# Designing an antibody Fv against a CDGSH-type Zn-finger protein

Our target is a CDGSH-type Zn-finger protein from Mucilaginibacter: MEKTRLTINNNGSVKVDGDFEIVDAQGNVYGLQGRTVLSICRCGLSANKPFCDGSHKGHFEHDAIAFDLPPKKV

Our starting Fv, numbered sequentially along each chain: VH: DVQLQESGPSLVKPSQTLSLTCSVTGDSVTRDGWSWIRKFPGNRLEYMGYVSVKGGAYYNPSLKSRISITRDTSKNQYYLDLNSVTTEDTATYYCANVKLDYWGQGTLVTVSA VL: DIVLTQSPATLSVTPGNSVSLSCRASQSVSDEFHWYQQKSHESPRLLIKYADTRASGIPSRFRGRGRGTRFRLSINSVETEDFGMYFCQQSDNDIYTFGGGTKLEIK

Co-folded model of the target and the binder:
């Protein structure tokens, strides 16, 4: 069973690739129309939130370098 | 309507710096991101990099040590500087917005002794 | 780098017939995928954005489809003005890459 992969793009969106559902805060499912790959907005500028529409291009800047979250406290 | 026009020398000697200007009309250079693209002989296109609305520059890693993209908001222009050129840098150079829906006409730059 | 592989390198077609051009990405680019036409002595012209959406002013005979790694551009009933180069491009990251091009020429 392969994991769904989330890629954090430099200056861009979160790419989601795999087998997944997206739900709102009440648990209602967004219609994905058969998509198994899509992009989630990080810039706040999309007219199609939560999905990316390209509005980030040239406007949103983030150098996404993976790091370890701090350990849980015991 | 946004229009883009490349200007600069058509001939550059090896080891020199290739410097090009893109003049933007019909909108402010601060309202979009702006790119440089080149087309080599043989129809290969290479995205060189861009400058963002905040003035940050982002480069193709293959060029990172040699390339600089800057802008001058008072002149409504942005620039390409490519250092230490060789004959392999001979190409047609295009300016374009970051979404690549507006392009300049292109300018051929030949690198030759 | 995300490598885009276009095929075929050349397509010869009689006007009035239909063609399909292919582009394959070395990794998934979702729908961050675009098609350009470039005629001799002209700048590239955006045809299809986001895999399947025609750019403003592009005739309906141009149709894009695909997602992920496999993309196609269809030209239904090719007209004489359609001959030239076609390039695919990905924007999955902010440093874009282009395919090697397909030349569409008269048979």
């Amino acid at each position: 069973m392969e994991k769904t992969r989330l890629t954090i793009n430099n200056n861009g969106s979160v790419k989601v690739d795999g087998d997944f559902e997206i739900v709102d805060a009440q648990g209602n499912v967004y219609g994905l129309q058969g998509r198994t790959v899509l992009s989630i907005c990080r810039c706040g500028l999309s007219a199609n939130k939560p999905f990316c529409d390209g509005s980030h291009k040239g406007h949103f800047e983030h150098d996404a370098i993976a790091f370890d979250l701090p350990p849980k406290k015991v | 309507d946004v229009q883009l026009q490349e200007s600069g020398p058509s001939l550059v000697k090896p080891s020199q710096t290739l410097s090009l200007t893109c003049s933007v009309t019909g909108d402010s250079v601060t309202r979009d991101g702006w790119s440089w693209i080149r087309k080599f002989p043989g129809n290969r296109l290479e995205y060189m990099g861009y400058v963002s609305v905040k003035g940050g520059a982002y480069y193709n890693p293959s060029l990172k040590s040699r390339i600089s993209i800057t802008r001058d908001t008072s002149k409504n222009q942005y620039y390409l500087d490519l250092n230490s050129v060789t004959t392999e840098d001979t190409a047609t150079y295009y300016c374009a917005n970051v979404k690549l829906d507006y392009w300049g006409q292109g300018t051929l730059v030949t690198v030759s002794a | 780098d995300i490598v885009l592989t276009q095929s075929p390198a050349t397509l010869s077609v009689t006007p009035g017939n239909s063609v399909s051009l292919s582009c394959r990405a070395s990794q998934s680019v979702s729908d961050e995928f675009h098609w350009y036409q470039q005629k001799s002595h002209e700048s590239p012209r955006l045809l299809i954005k986001y895999a399947d959406t025609r750019a403003s002013g592009i005739p309906s005979r141009f149709r894009g489809r695909g997602r992920g790694t496999r993309f196609r551009l269809s030209i239904n009933s090719v007209e004489t003005e359609d001959f030239g180069m076609y390039f695919c491009q990905q924007s999955d990251n902010d440093i874009y890459t282009f395919g090697g091009g397909t030349k569409l020429e008269i048979k």

Every structure and binding outcome here is computed rather than measured.

## The target's strands and the loop around G58

We begin by swapping S to R at position 28 of VL. This outperforms the start in silico and becomes our working design. The arginine keeps serine's backbone hydrogen bond to target K15, and adds a salt bridge with D17, a hydrogen bond to T36 and packing against V37. Its reach and charge plausibly help.

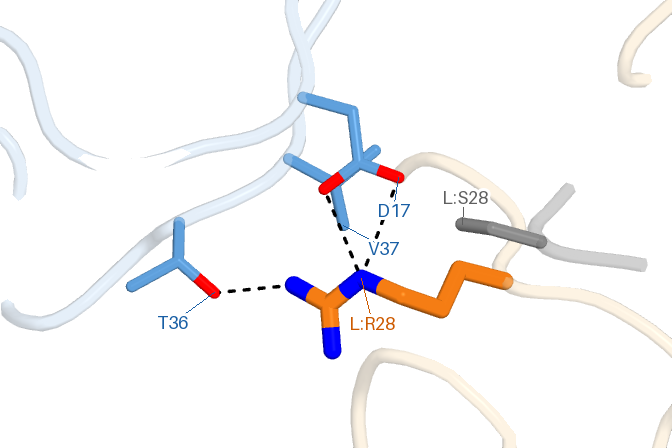
VL S to R at position 28, old side chain gray and new orange, with target D17, T36 and V37 in blue. Throughout, dashed lines are the polar contacts of just the one model drawn; the text counts only contacts that most of the models share.

Next come V to S at VH position 53 and N to G at VL position 93. The pair underperforms in silico. Serine adds hydrogen bonds to target G58 and H59 but loses valine's packing on G58, while glycine gives up a faint contact with N9. Either could be responsible.

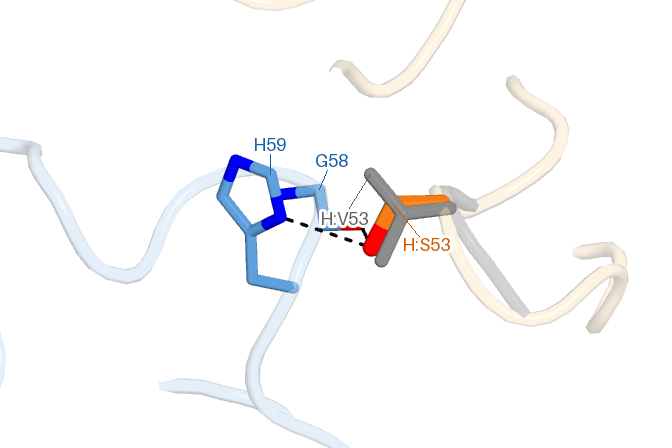
VH V to S at position 53, with target G58 and H59.

Now we revert R to S at VL position 28 and swap A to L at VL position 51. The prediction is about level, so arginine stays. Its bonds to target D17 and T36 vanish, and leucine makes no lasting contact, leaving the tie unexplained.

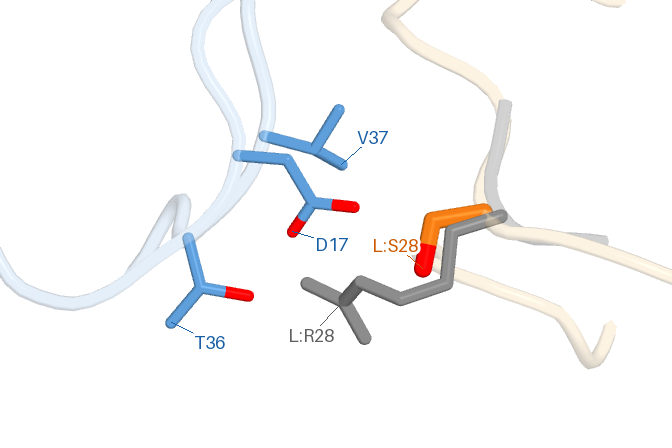
VL R to S at position 28, with target D17, T36 and V37.

The next design combines VH swaps R to L at position 31, V to H at 53 and Y to L at 58 with VL Y to K at 50. It underperforms in silico. VH L58 lacks tyrosine's packing against target N11 and E61 and its hydrogen bond to E61, a plausible cost that we cannot isolate.

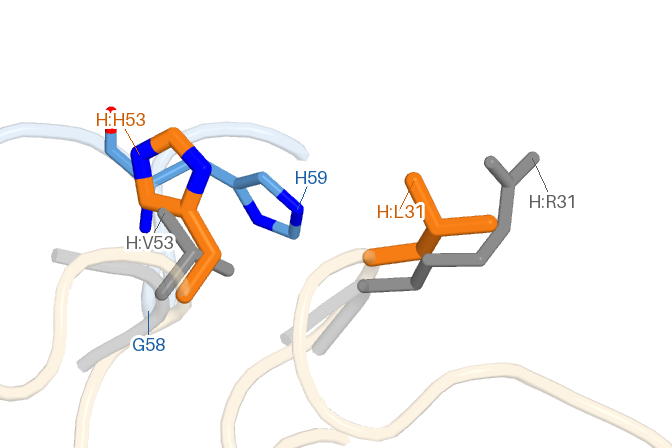
VH V to H at position 53 and R to L at 31, with target G58 and H59.

## VL CDR2 and CDR1

Take Y to F at VL position 50 alone. Computed performance hardly moves, and we keep tyrosine. The ring still rests against target D53, so the lost hydrogen bond to that residue's backbone seems dispensable.

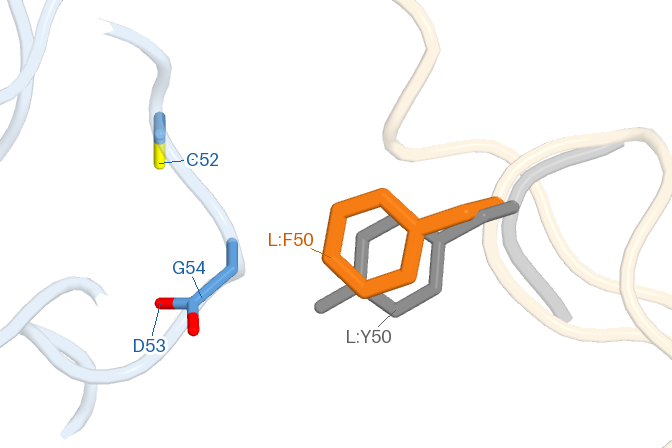
VL Y to F at position 50, with target C52, D53 and G54.

With V to W at position 29 and S to Y at 30, both in VL, the design underperforms heavily in silico. Tryptophan loses valine's light target contacts, and tyrosine lies against target V37 where serine met L38. Neighboring bonds to K15 and R35 disappear, suggesting that the added bulk displaces the loop.

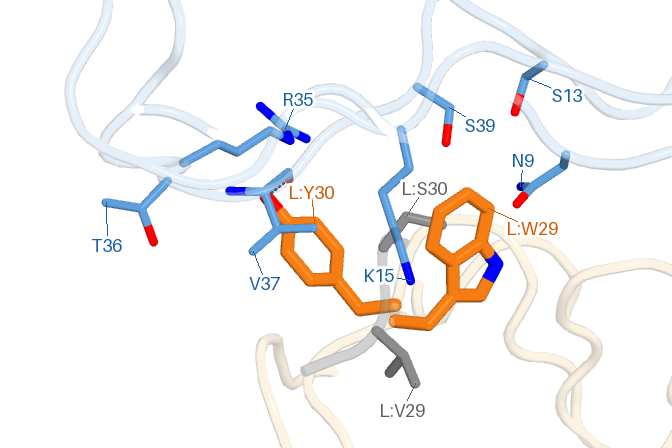
VL S to Y at position 30 and V to W at 29, with target N9, S13, K15, R35, T36, V37 and S39.

## Around target N11, K57 and E61

Now consider S to T at VH position 52 with E to D at VL position 32. Together they outperform the working design in silico, and both carry forward. Threonine retains the hydrogen bond to target E61, and aspartate the salt bridge with K57. The contacts offer no clear reason for the gain.

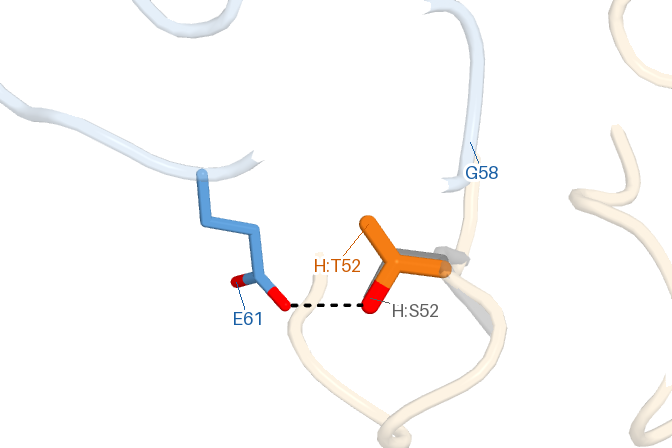
VH S to T at position 52, with target G58 and E61.

Swapping Y to L at VH position 50 underperforms in silico. Leucine has no hydroxyl to bond with target N11, and VH Y58 also loses its hold on E61. The tyrosine may therefore both engage the target and position its neighbor.

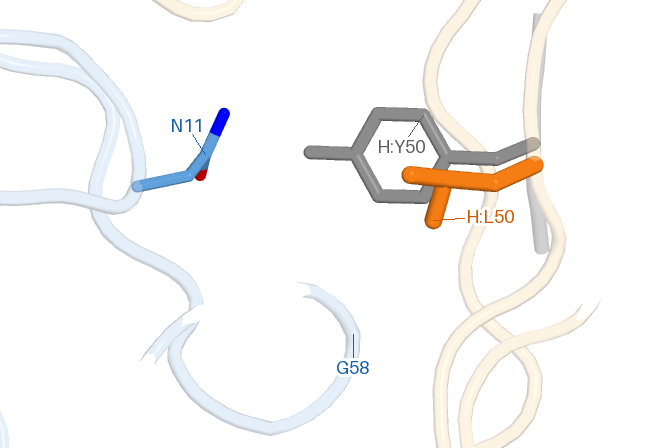
VH Y to L at position 50, with target N11 and G58.

We then pair G to Y at VH position 33 with D to N at VL position 31. In silico, this underperforms by a wide margin. The new ring reaches target N11, G58 and F60, but VH V53 loses its backbone bond to G58, perhaps through crowding. Neutral asparagine also forfeits the salt bridge with target R35.

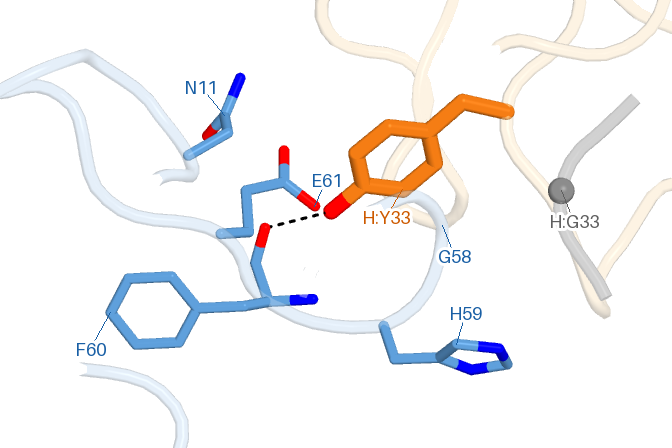
VH G to Y at position 33, with target N11, G58, H59, F60 and E61.

## The CDR3 loops

In VL, we swap D to Y at position 92 and D to E at 94. The design underperforms sharply in silico. Glutamate keeps the hydrogen bond to target N11, but tyrosine loses the K15 salt bridge and the backbone bond to N9. Its extra packing on target V37 may be a poor exchange.

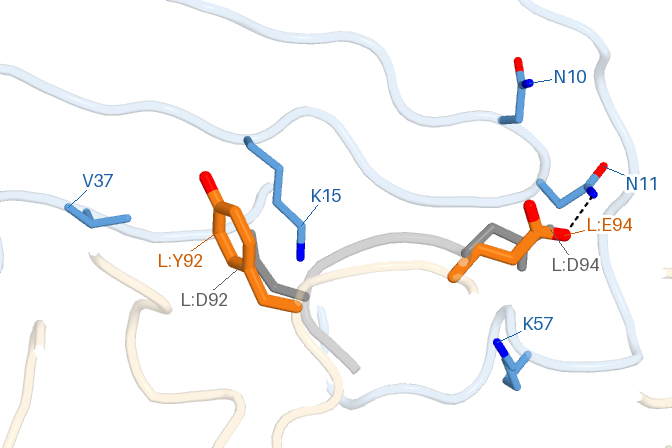
VL D to Y at position 92 and D to E at 94, with target N10, N11, K15, V37 and K57.

Next, VH takes V to L at position 98 and K to R at 99, while VL takes Y to R at 50 and S to T at 91. The combination underperforms in silico. New hydrogen bonds reach target G54, S55 and K57, while the VL D94 bond moves from N11 to N10. No single cause stands out.

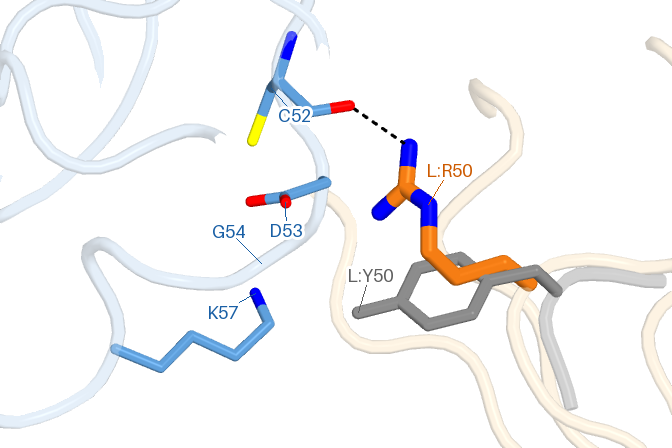
VL Y to R at position 50, with target C52, D53, G54 and K57.

Swapping I to V at VL position 95 leaves the prediction essentially unchanged, and is not kept. Neither side chain steadily touches the target.

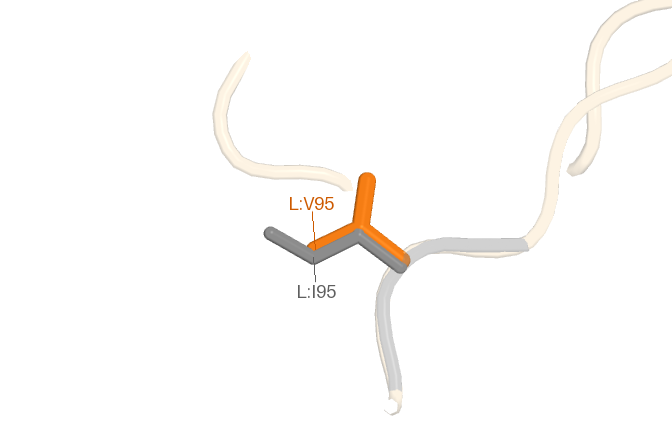
VL I to V at position 95, with no target residue near enough to draw.

## VL CDR1 and VH CDR2

What about S to T at VL position 30? It roughly ties in silico, so serine remains. Threonine keeps the contact with target L38 and adds packing against K15, without evident benefit.

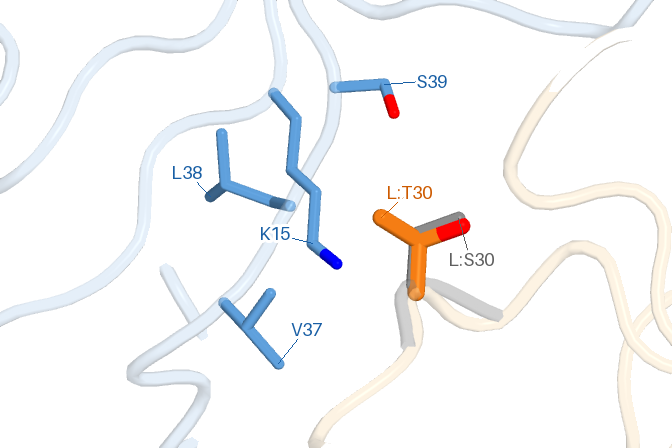
VL S to T at position 30, with target K15, V37, L38 and S39.

Here we combine VH G to D at position 56 and Y to R at 58 with VL R to Q at 28 and Y to K at 50. This greatly underperforms in silico. VH R58 forms a salt bridge with target E61, but VH D56 puts a like charge beside it. Glutamine loses the salt bridge with target D17, and lysine only grazes D53. Each may contribute.

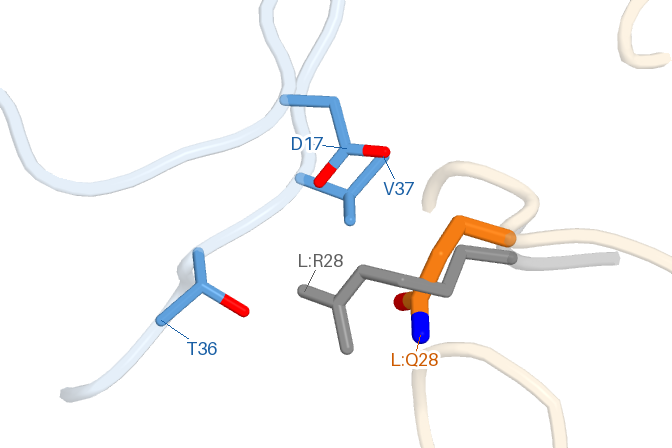
VL R to Q at position 28, with target D17, T36 and V37.

Another design joins VH G to S at position 56 with VL V to L at 29, A to L at 51 and I to V at 95. It outperforms the working design in silico and replaces it. Serine hydrogen bonds to target E61, which glycine only brushed, while the VL swaps add no contacts. That bond is a plausible explanation, though untested alone.

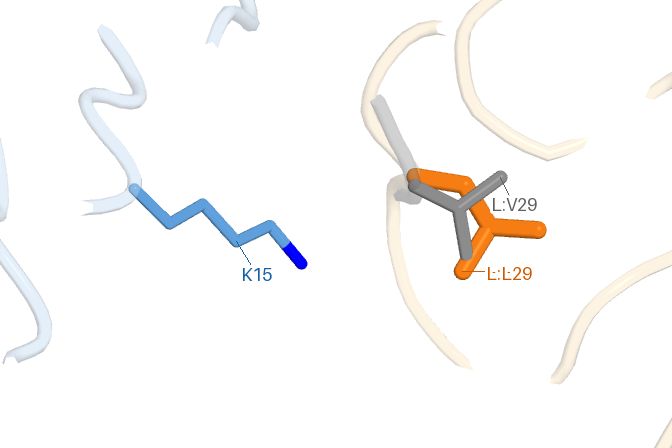
VL V to L at position 29, with target K15.

From there, we swap Y to V at VH position 50 and L to F at VL position 29. The result underperforms severely in silico. Valine loses the hydrogen bond to target N11 and the packing on G58, echoing the earlier leucine. Phenylalanine scarcely meets target V37, though its bulk could also matter.

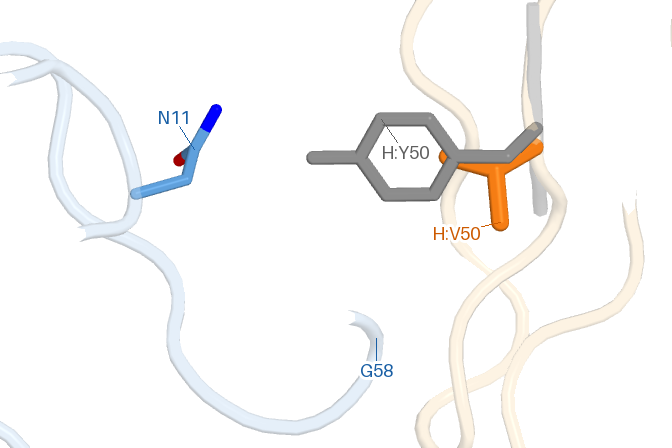
VH Y to V at position 50, with target N11 and G58.

## The target loop from K57 to E61

Now VH T to I at position 52 accompanies VL S to P at 91, D to V at 94 and Y to W at 96. In silico, the design underperforms substantially. Proline and tryptophan gain packing against target K57, but isoleucine loses the hydrogen bond to E61, and valine the one to N11. Packing seems not to replace these polar contacts.

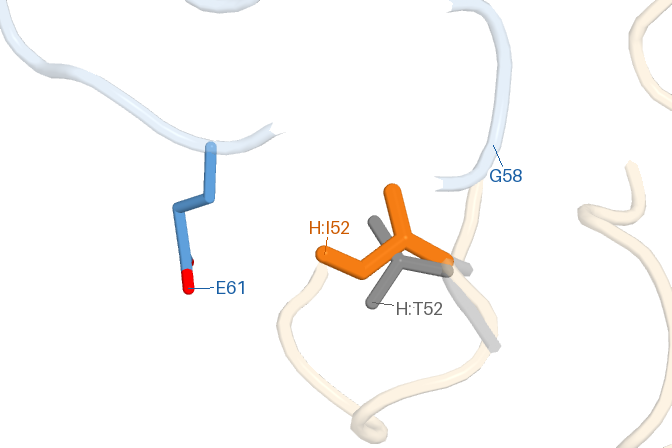
VH T to I at position 52, with target G58 and E61.

On its own, S to E at VL position 91 underperforms in silico. Like serine, glutamate only skims target K57, forming no salt bridge. VL D92 loses its backbone bond to N9, which suggests the loop shifts.

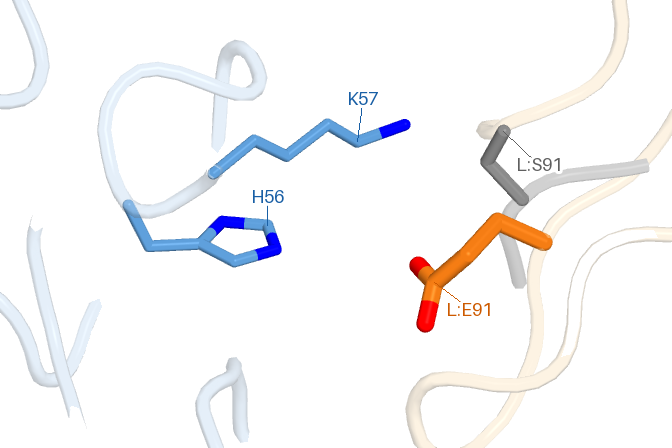
VL S to E at position 91, with target H56 and K57.

## The whole interface

Our best design carries VH T52 and S56 with VL R28, L29, D32, L51 and V95. It far outperforms the start in silico, and its interface is confidently predicted.

Its sequence is: VH: DVQLQESGPSLVKPSQTLSLTCSVTGDSVTRDGWSWIRKFPGNRLEYMGYVTVKGSAYYNPSLKSRISITRDTSKNQYYLDLNSVTTEDTATYYCANVKLDYWGQGTLVTVSA VL: DIVLTQSPATLSVTPGNSVSLSCRASQRLSDDFHWYQQKSHESPRLLIKYLDTRASGIPSRFRGRGRGTRFRLSINSVETEDFGMYFCQQSDNDVYTFGGGTKLEIK

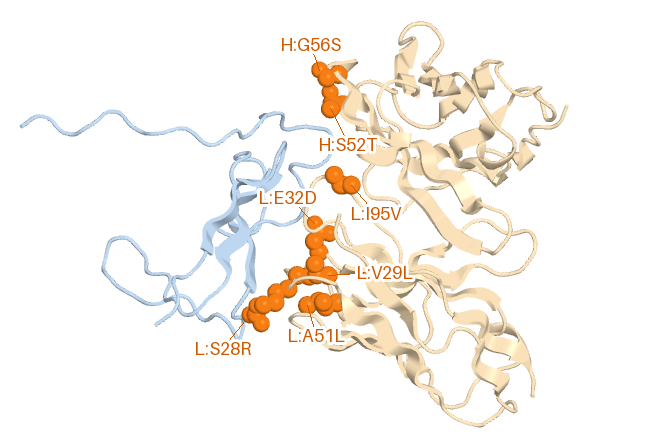
The final complex, target pale blue and binder pale orange, with side chains that differ from the start as orange spheres.

So what does this target want? In VL, the predictions favor complementary charges: D31, D32 and D92 facing target R35, K57 and K15, respectively. They also favor VL R28 reaching target D17, although one design ties without it. Target N11 takes hydrogen bonds from VL D94 and from VH Y50, where tyrosine is preferred. Around target E61, the favored side chains carry hydroxyls: VH T52, S56 and Y58. VH V53 holds the nearby G58 and H59.

The predictions disfavor designs with large rings at VL position 29 or VH position 33, an acid at VL position 91 or beside target E61, or nonpolar replacements for the partners of target N11 and E61. Most of that evidence comes from combined swaps, so the blame on any one position remains tentative.